A binder for this site has to cover exposed hydrocarbon while accommodating the charges around it. The target, a type 1 glutamine amidotransferase-like domain-containing protein from Oscillospiraceae, presents valine, leucine and proline on a helical surface among arginine, lysine and aspartate side chains. Every structure and binding outcome here is a computed prediction, and none comes from an assay.

Target sequence: MKRLLLTSAGFENPVIRDSFLRLLGKSPEKAKALFIPTAAVNDGARVMLPKCRNDLLSAGILPEHIEAFDLDRPMDAQELSGYDTVYFCGGDTAHLLSRVRGSGFAEVLDRALERGLLYVGVSAGSIICARNLPGHLDYLPHRLEVHCEKGSPPGPLGEETVRLTNAQAICIEGGRSELIE

Starting design, a 73-residue minibinder: MEEEQVRELERLILNSPNAVFFFFHFTEPDSKGRRVRKYYVAVIDENGDAYLVEVDREDYKRLRRLWRRAFRR

Structure prediction before any mutation:
Amino acid sequence: MKRLLLTSAGFENPVIRDSFLRLLGKSPEKAKALFIPTAAVNDGARVMLPKCRNDLLSAGILPEHIEAFDLDRPMDAQELSGYDTVYFCGGDTAHLLSRVRGSGFAEVLDRALERGLLYVGVSAGSIICARNLPGHLDYLPHRLEVHCEKGSPPGPLGEETVRLTNAQAICIEGGRSELIE
Amino acid sequence: MEEEQVRELERLILNSPNAVFFFFHFTEPDSKGRRVRKYYVAVIDENGDAYLVEVDREDYKRLRRLWRRAFRR
Repeated sequence: MKRLLLTSAGFENPVIRDSFLRLLGKSPEKAKALFIPTAAVNDGARVMLPKCRNDLLSAGILPEHIEAFDLDRPMDAQELSGYDTVYFCGGDTAHLLSRVRGSGFAEVLDRALERGLLYVGVSAGSIICARNLPGHLDYLPHRLEVHCEKGSPPGPLGEETVRLTNAQAICIEGGRSELIE
Repeated sequence: MEEEQVRELERLILNSPNAVFFFFHFTEPDSKGRRVRKYYVAVIDENGDAYLVEVDREDYKRLRRLWRRAFRR
């Protein structure tokens, strides 16, 4: 069963961090995270990478268990199987999607999600799962807007375009999706 | 200069226990289109101010080792 946590701004809201811990399903000090900074193509996005990394630390994942991977080589299923969660940072959405597809990561990722890897997306990392761009990963059957001043209602998703404030996220468990805040 | 930025990073590592650091590198095109590995240190200091510094590979390794010893994180 695939599990995804699609956020606008990561774990600023503790409800989102608690959902991450529930979905992770193991003690965070025993978890390994694959941290994907690839979307951060400009200085404005890159300077915020410590904030993204701090989401995982604040959830209790040990710093030595967080590994950065820039989608700059193929990663096979055996290497990916060593991780409990993958965390995609924000930045340039089209660039990120192109790198996920072009590196062959999309196929390995899809199989890993089926086996229990937890997907976490922030901003661009959430949008690549949605219907916004051609070649999207097809995990959310909606269009997605992030950093919204006014968000969609919490609970079941009913709108063609789901809008997230920075305090909201979408929790996906198998075929069920729920907006949380 | 770059040396001044590296010295400031050292001061932050040693004197700012609540600052958040991230050490990373990307492979990027240079001005002539050649793919080169560039090394970065990003920090959010105790006031919430964010800094990004490009460093050479040797400074990257040295600063990362210093950071690991200073914070145990």

The binder lays a three-stranded sheet across the target's Arg46, Val47, Leu49 and Pro50. Each mutant is built on and compared with the reference, the best design so far, which is initially the starting design. Edits always refer to binder positions.

## Mutant 1: R37F+Y51L

For the R37F+Y51L variant, the predicted strength of binding shrinks. In the reference, Arg37 on strand 2 only grazes the target's Asp72, and Tyr51 on strand 3 grazes its Val47. The mutant has no reliable pose. Losing a charge near the aspartate may matter, but such faint contacts do not explain the result.

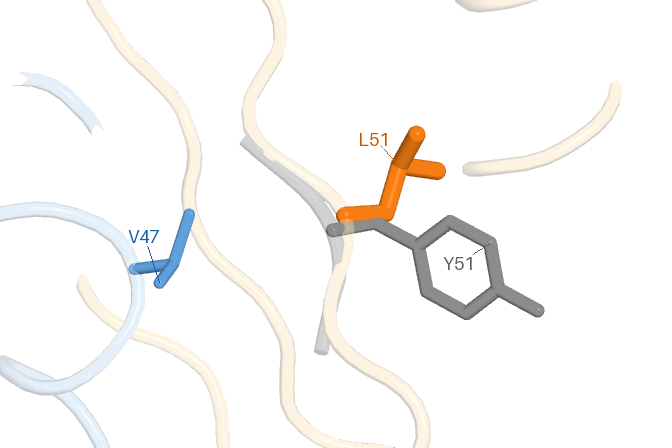
Y51L beside target Val47, with the old side chain gray, the new one orange and target residues blue. The close-ups each come from a single predicted structure, whose polar contacts are dashed; only those that persist from model to model count as bonds in the text.

## Mutant 2: F22L+I44W

The computed binding call for F22L+I44W is a loss. Phe22 on strand 1 rests against the target's Phe35, Leu49, Pro50 and Arg53, while Ile44 on strand 2 covers its Pro50 and Lys51. The edits shrink one side chain and enlarge the other, possibly spoiling the fit around that proline, and the binder can no longer be placed confidently.

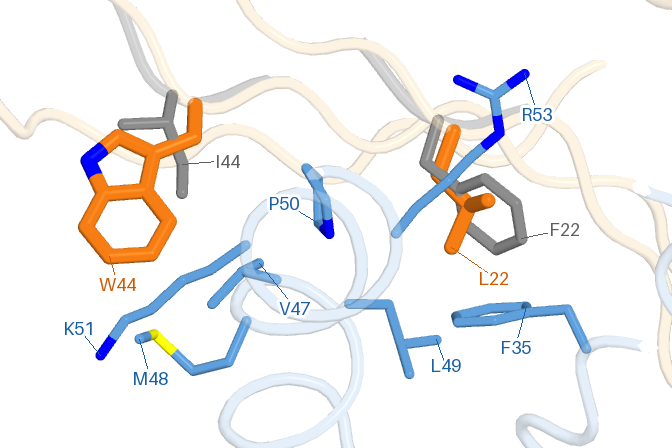
F22L+I44W near target Phe35, Leu49, Pro50, Lys51 and Arg53.

## Mutant 3: I44W+R73E

I44W+R73E is predicted to be a worse binder. Tryptophan again replaces Ile44, while the charge reversal affects the binder's last residue, which brushes the target's Pro63 and Glu64. No dependable complex emerges. The shared edit suggests that an indole is too bulky over target Pro50, although repulsion from Glu64 could contribute.

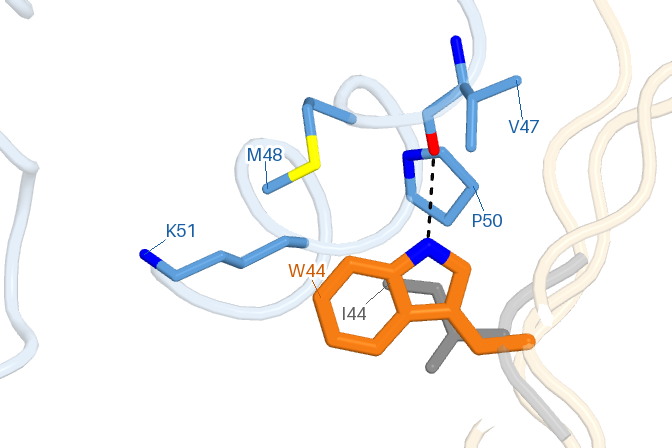
I44W near target Val47, Met48, Pro50 and Lys51.

## Mutant 4: F26H+I44H

Predicted affinity for the F26H+I44H variant goes down. Phe26 on strand 1 lies against the target's Pro37, Arg46 and Asp70. Histidine makes both this position and position 44 more polar, and the pose becomes uncertain. Both may need hydrocarbon to cover the target's prolines.

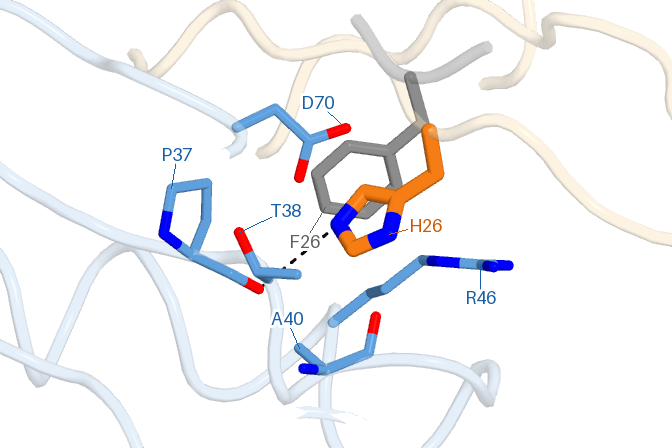
F26H near target Pro37, Arg46 and Asp70.

## Mutant 5: E28N+A50L

The sequence containing E28N+A50L is expected to bind more loosely. Glu28 on strand 1 forms a salt bridge with the target's Arg46, and Ala50 on strand 3 meets its Val47. Asparagine removes the charge and leucine adds a projecting side chain. Either could account for the lack of a settled pose.

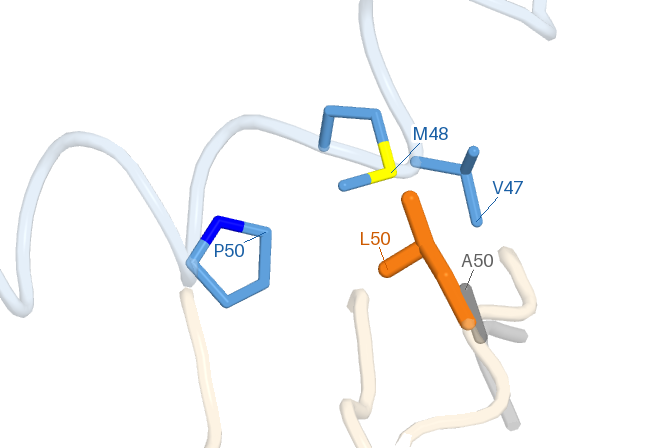
A50L, laid onto the reference pose, near target Val47, Met48 and Pro50.

## Mutant 6: Y40K+L52H

When Y40K+L52H is introduced, the modelled complex is weaker. Tyr40 on strand 2 hydrogen-bonds to the target's Arg46, and Leu52 on strand 3 sits against its Asp43, Arg46 and Val47. Placing a cation near the arginine while making a nonpolar contact polar plausibly explains why the docking is now unreliable.

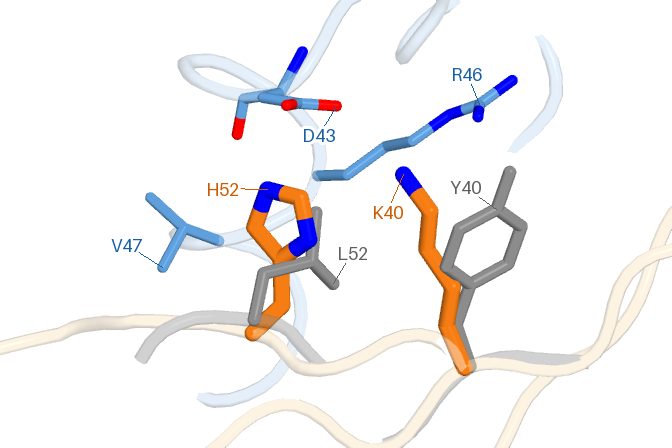
Y40K+L52H, laid onto the reference pose, near target Asp43, Arg46 and Val47.

## Mutant 7: F26K+L52W

For F26K+L52W, the computed strength of binding falls. Both original side chains lie against the target's Arg46. Lysine brings a like charge toward it, and tryptophan may overfill the space that Leu52 occupies. With no trustworthy pose, these explanations remain inferences.

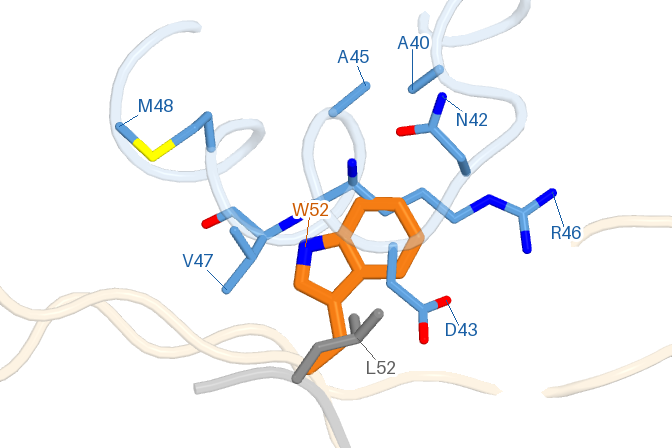
L52W, laid onto the reference pose, near target Asp43, Arg46 and Val47.

## Mutant 8: A42E+R73L

The predicted binding call for A42E+R73L is a loss, and the binder's placement is unresolved. Ala42 on strand 2 sets its methyl group against the target's Pro50, where a longer, charged glutamate probably fits poorly. Binder Arg73 has only marginal contacts to lose, but its part cannot be separated out.

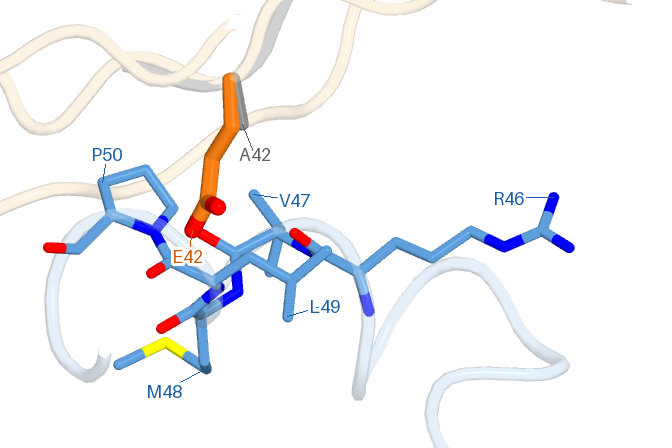
A42E, laid onto the reference pose, near target Arg46, Leu49 and Pro50.

## Mutant 9: V43G+L52Q

V43G+L52Q is expected to be a poorer binder. Val43 on strand 2 scarcely reaches the target's Pro50, so glycine may act mainly by loosening the sheet. Glutamine puts a polar amide where Leu52 covers target Val47 and Arg46. No clear pose results.

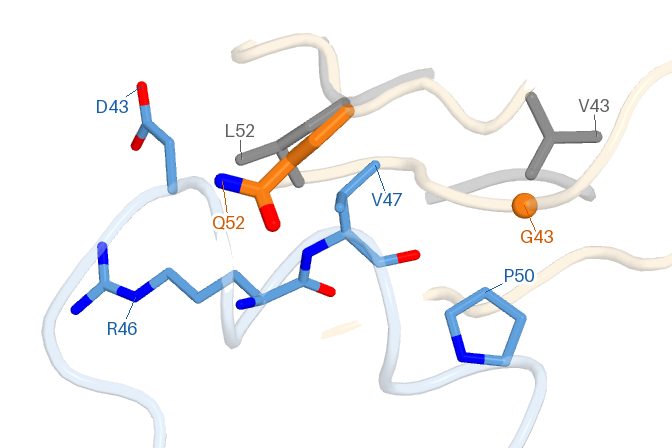
V43G+L52Q, laid onto the reference pose, near target Asp43, Arg46, Val47 and Pro50.

## Mutant 10: T27S+L52H

Predicted affinity for T27S+L52H drops, again without a reliable pose. Thr27 on strand 1 lightly touches the target's Asp70 and Asp72, and serine retains its hydroxyl. Histidine, tryptophan and glutamine at position 52 have all accompanied losses, suggesting a preference for a medium aliphatic side chain. The reference is still the starting design.

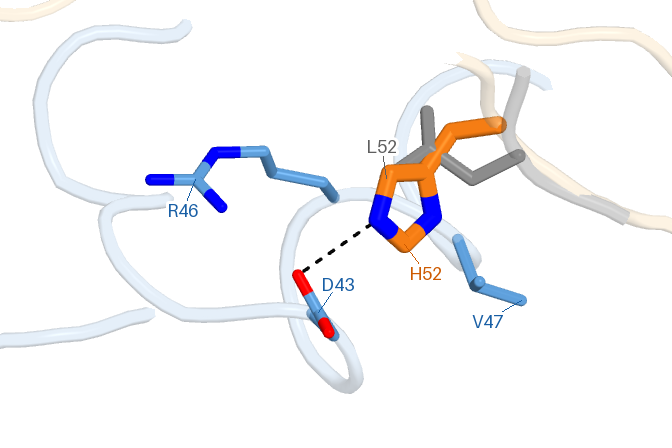
L52H near target Asp43, Arg46 and Val47.

## Mutant 11: W67Y+R72G

The sequence containing W67Y+R72G is predicted to bind more tightly. Position 67 on helix 2 only skims the target's Arg53, whether as tryptophan or tyrosine. Position 72, in the binder's tail, has no lasting target contact before or after. The contacts do not explain the gain. Both edits enter the reference.

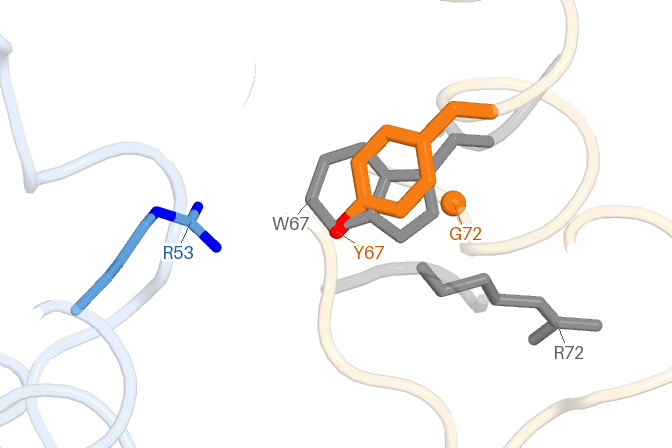
W67Y+R72G with target Arg53.

## Mutant 12: A42G+I44V

With A42G+I44V, the modelled complex is far weaker than the new reference and has no definite pose. Ala42 and Ile44 both contact the target's Pro50, and each edit removes a carbon. The proline may be left poorly covered, and glycine may also destabilize strand 2.

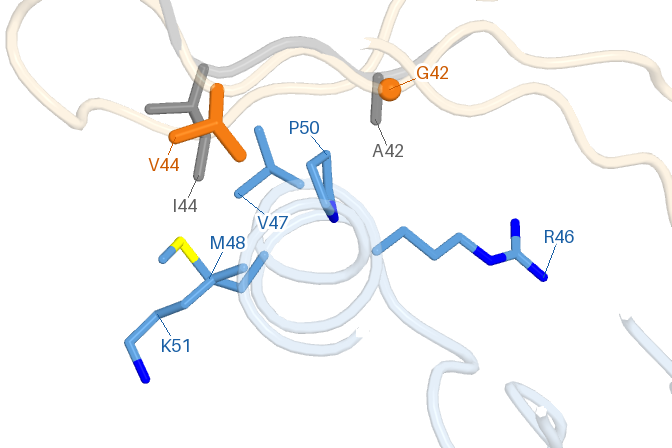
A42G+I44V, laid onto the reference pose, near target Val47, Pro50 and Lys51.

## Mutant 13: E2R+V20L

For E2R+V20L, the predicted strength of binding shrinks sharply. Glu2 on helix 1 makes no persistent target contact, while Val20 on strand 1 meets the target's Pro50 and Asn54. One edit reverses a charge and the other lengthens a nonpolar side chain. The pose is too uncertain to show which matters.

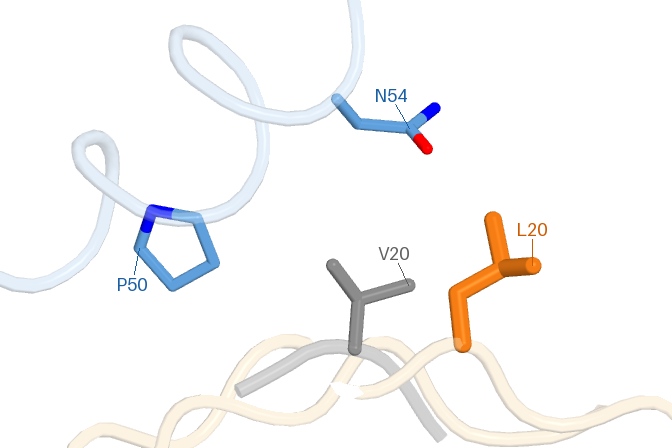
V20L near target Pro50 and Asn54.

## Mutant 14: F24Q+V43I

The computed binding call for F24Q+V43I is a large loss, with no credible docking. Phe24 on strand 1 lies against the target's Arg46 and Leu49, offering a broad nonpolar face that glutamine lacks. This seems a likelier cause than the conservative change at binder Val43, which is hardly in contact.

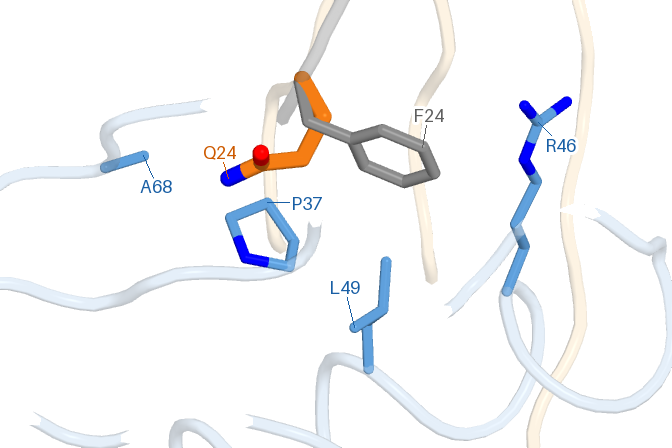
F24Q, laid onto the reference pose, near target Pro37, Arg46, Leu49 and Ala68.

## Mutant 15: V20Y+E28Q

V20Y+E28Q is predicted to be a much worse binder. Tyrosine may crowd the target's Pro50 and Asn54, where valine fits, and no firm pose is found. Glutamine, like asparagine earlier, cannot reproduce the salt bridge from Glu28 to target Arg46, so both results are consistent with a need for that charge.

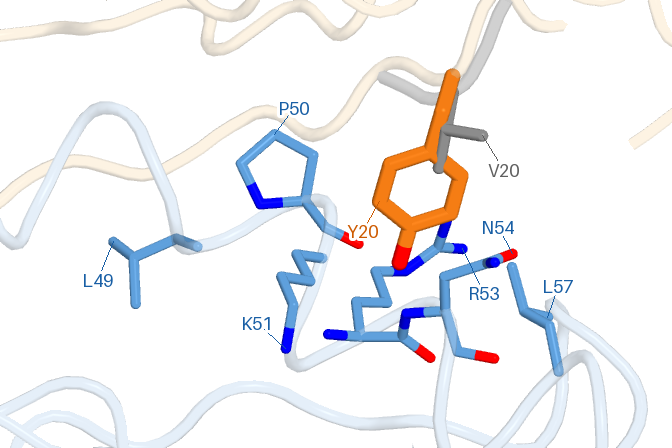
V20Y, laid onto the reference pose, near target Pro50, Arg53 and Asn54.

## Mutant 16: F22I+F26R

Predicted affinity for F22I+F26R goes down steeply, and the binder's position is undetermined. Isoleucine replaces the ring that meets the target's Leu49 and Pro50, and arginine replaces the ring beside its Pro37 and Arg46. As with histidine and lysine, a polar or cationic group may be unsuitable at position 26.

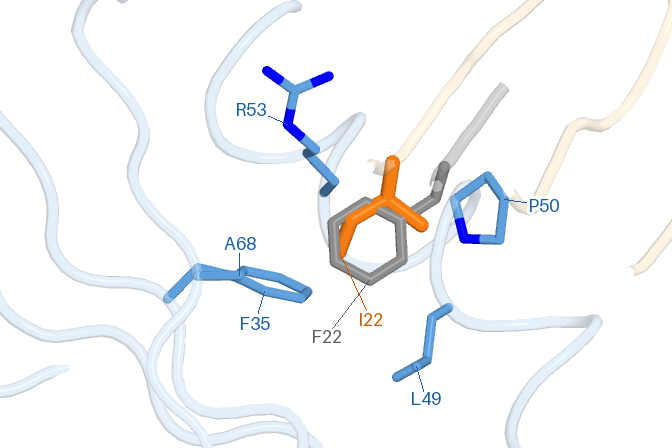
F22I near target Phe35, Leu49, Pro50 and Arg53.

## Mutant 17: F22A+F26L

The sequence containing F22A+F26L is predicted to bind far more tightly. Ala22 keeps the target's Leu49 and Pro50 but gives up its Phe35 and Arg53. Leu26 retains the contacts with target Pro37, Arg46 and Asp70. Elsewhere, binder Phe24 now reaches target Pro37, and binder Thr27 gains a backbone hydrogen bond to Asp70 and a hydrogen bond to Asp72.

Smaller nonpolar side chains may let strand 1 settle closer to the target. Neither edit is isolated, and the earlier losses with leucine or isoleucine at position 22 may reflect their partner edits. Both edits join the reference.

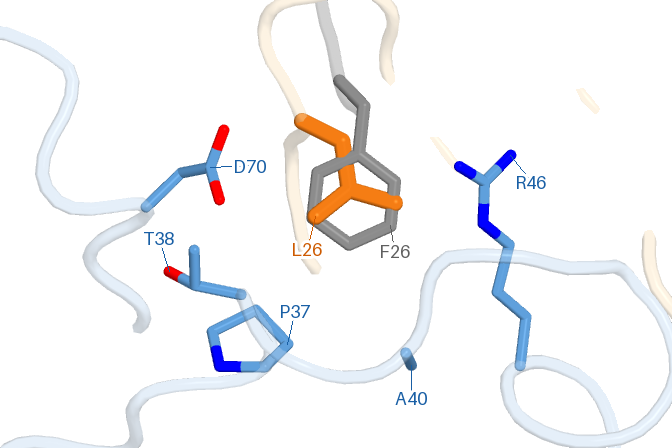
F26L near target Pro37, Arg46 and Asp70.

## Mutant 18: V20L+A50P

When V20L+A50P is introduced, the modelled complex is tighter. Leu20 keeps the target's Pro50 and Asn54 and extends to its Lys51. The binder's new Pro50 contacts target Val47, as alanine did. Binder Arg68 gains target Pro63, and binder Phe71 gains Leu57 and Pro63. Meanwhile, binder Leu52 leaves Val47, and Tyr67 loses the hydrogen bond and packing it had by now formed with target Arg53.

V20L also appears in the much weaker mutant 13, so its effect may depend on the partner edit or the remodelled strand 1. Both edits are kept.

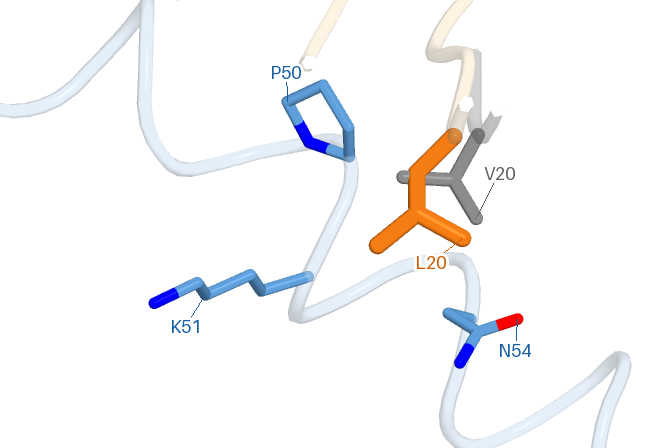
V20L near target Pro50, Lys51 and Asn54.

## The final design

Mutant 18 is the best design overall, with a confidently modelled interface and far stronger predicted binding than the start. It carries V20L+F22A+F26L+A50P+W67Y+R72G.

Final sequence: MEEEQVRELERLILNSPNALFAFFHLTEPDSKGRRVRKYYVAVIDENGDPYLVEVDREDYKRLRRLYRRAFGR

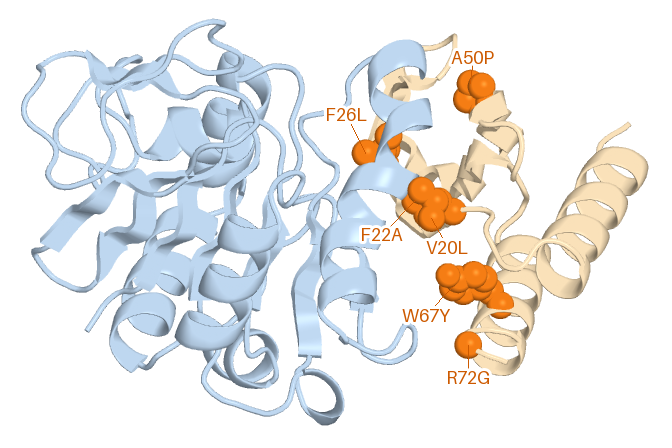
The whole final complex, with the target pale blue, the binder pale orange and side chains that differ from the start as orange spheres.

## What the target asks of a binder

Because the edits come in pairs, preferences at individual positions are inferred. The predictions favor a closely fitted nonpolar surface around the target's Pro50, supplied by binder Leu20, Ala22, Ala42 and Ile44, with compact proline at binder position 50 against target Val47. Around the target's Arg46, they favor aromatic Phe24, aliphatic Leu26 and Leu52, and a carboxylate at position 28.

Polar contacts secure the edge in the final model. Binder His25 hydrogen-bonds to the backbone of target Ala68, Thr27 bonds to Asp70 and Asp72, and Arg37 pairs with Asp72. Further along, binder Arg64 and Arg68 pair with target Glu67, while Tyr67 and Phe71 cover its Pro63. Binder Arg35 and Arg37 remain close to the target's Arg99 and Arg73, respectively, a possible electrostatic cost.

The predictions argue against cations beside the target's Arg46, neutral amides at position 28, polar groups at 24, 26, 42, 44 or 52, large aromatics at 20, 44 or 52, and glycine at 42 or 43. They favor nonpolar side chains sized to let the sheet lie close, with polar partners around its rim.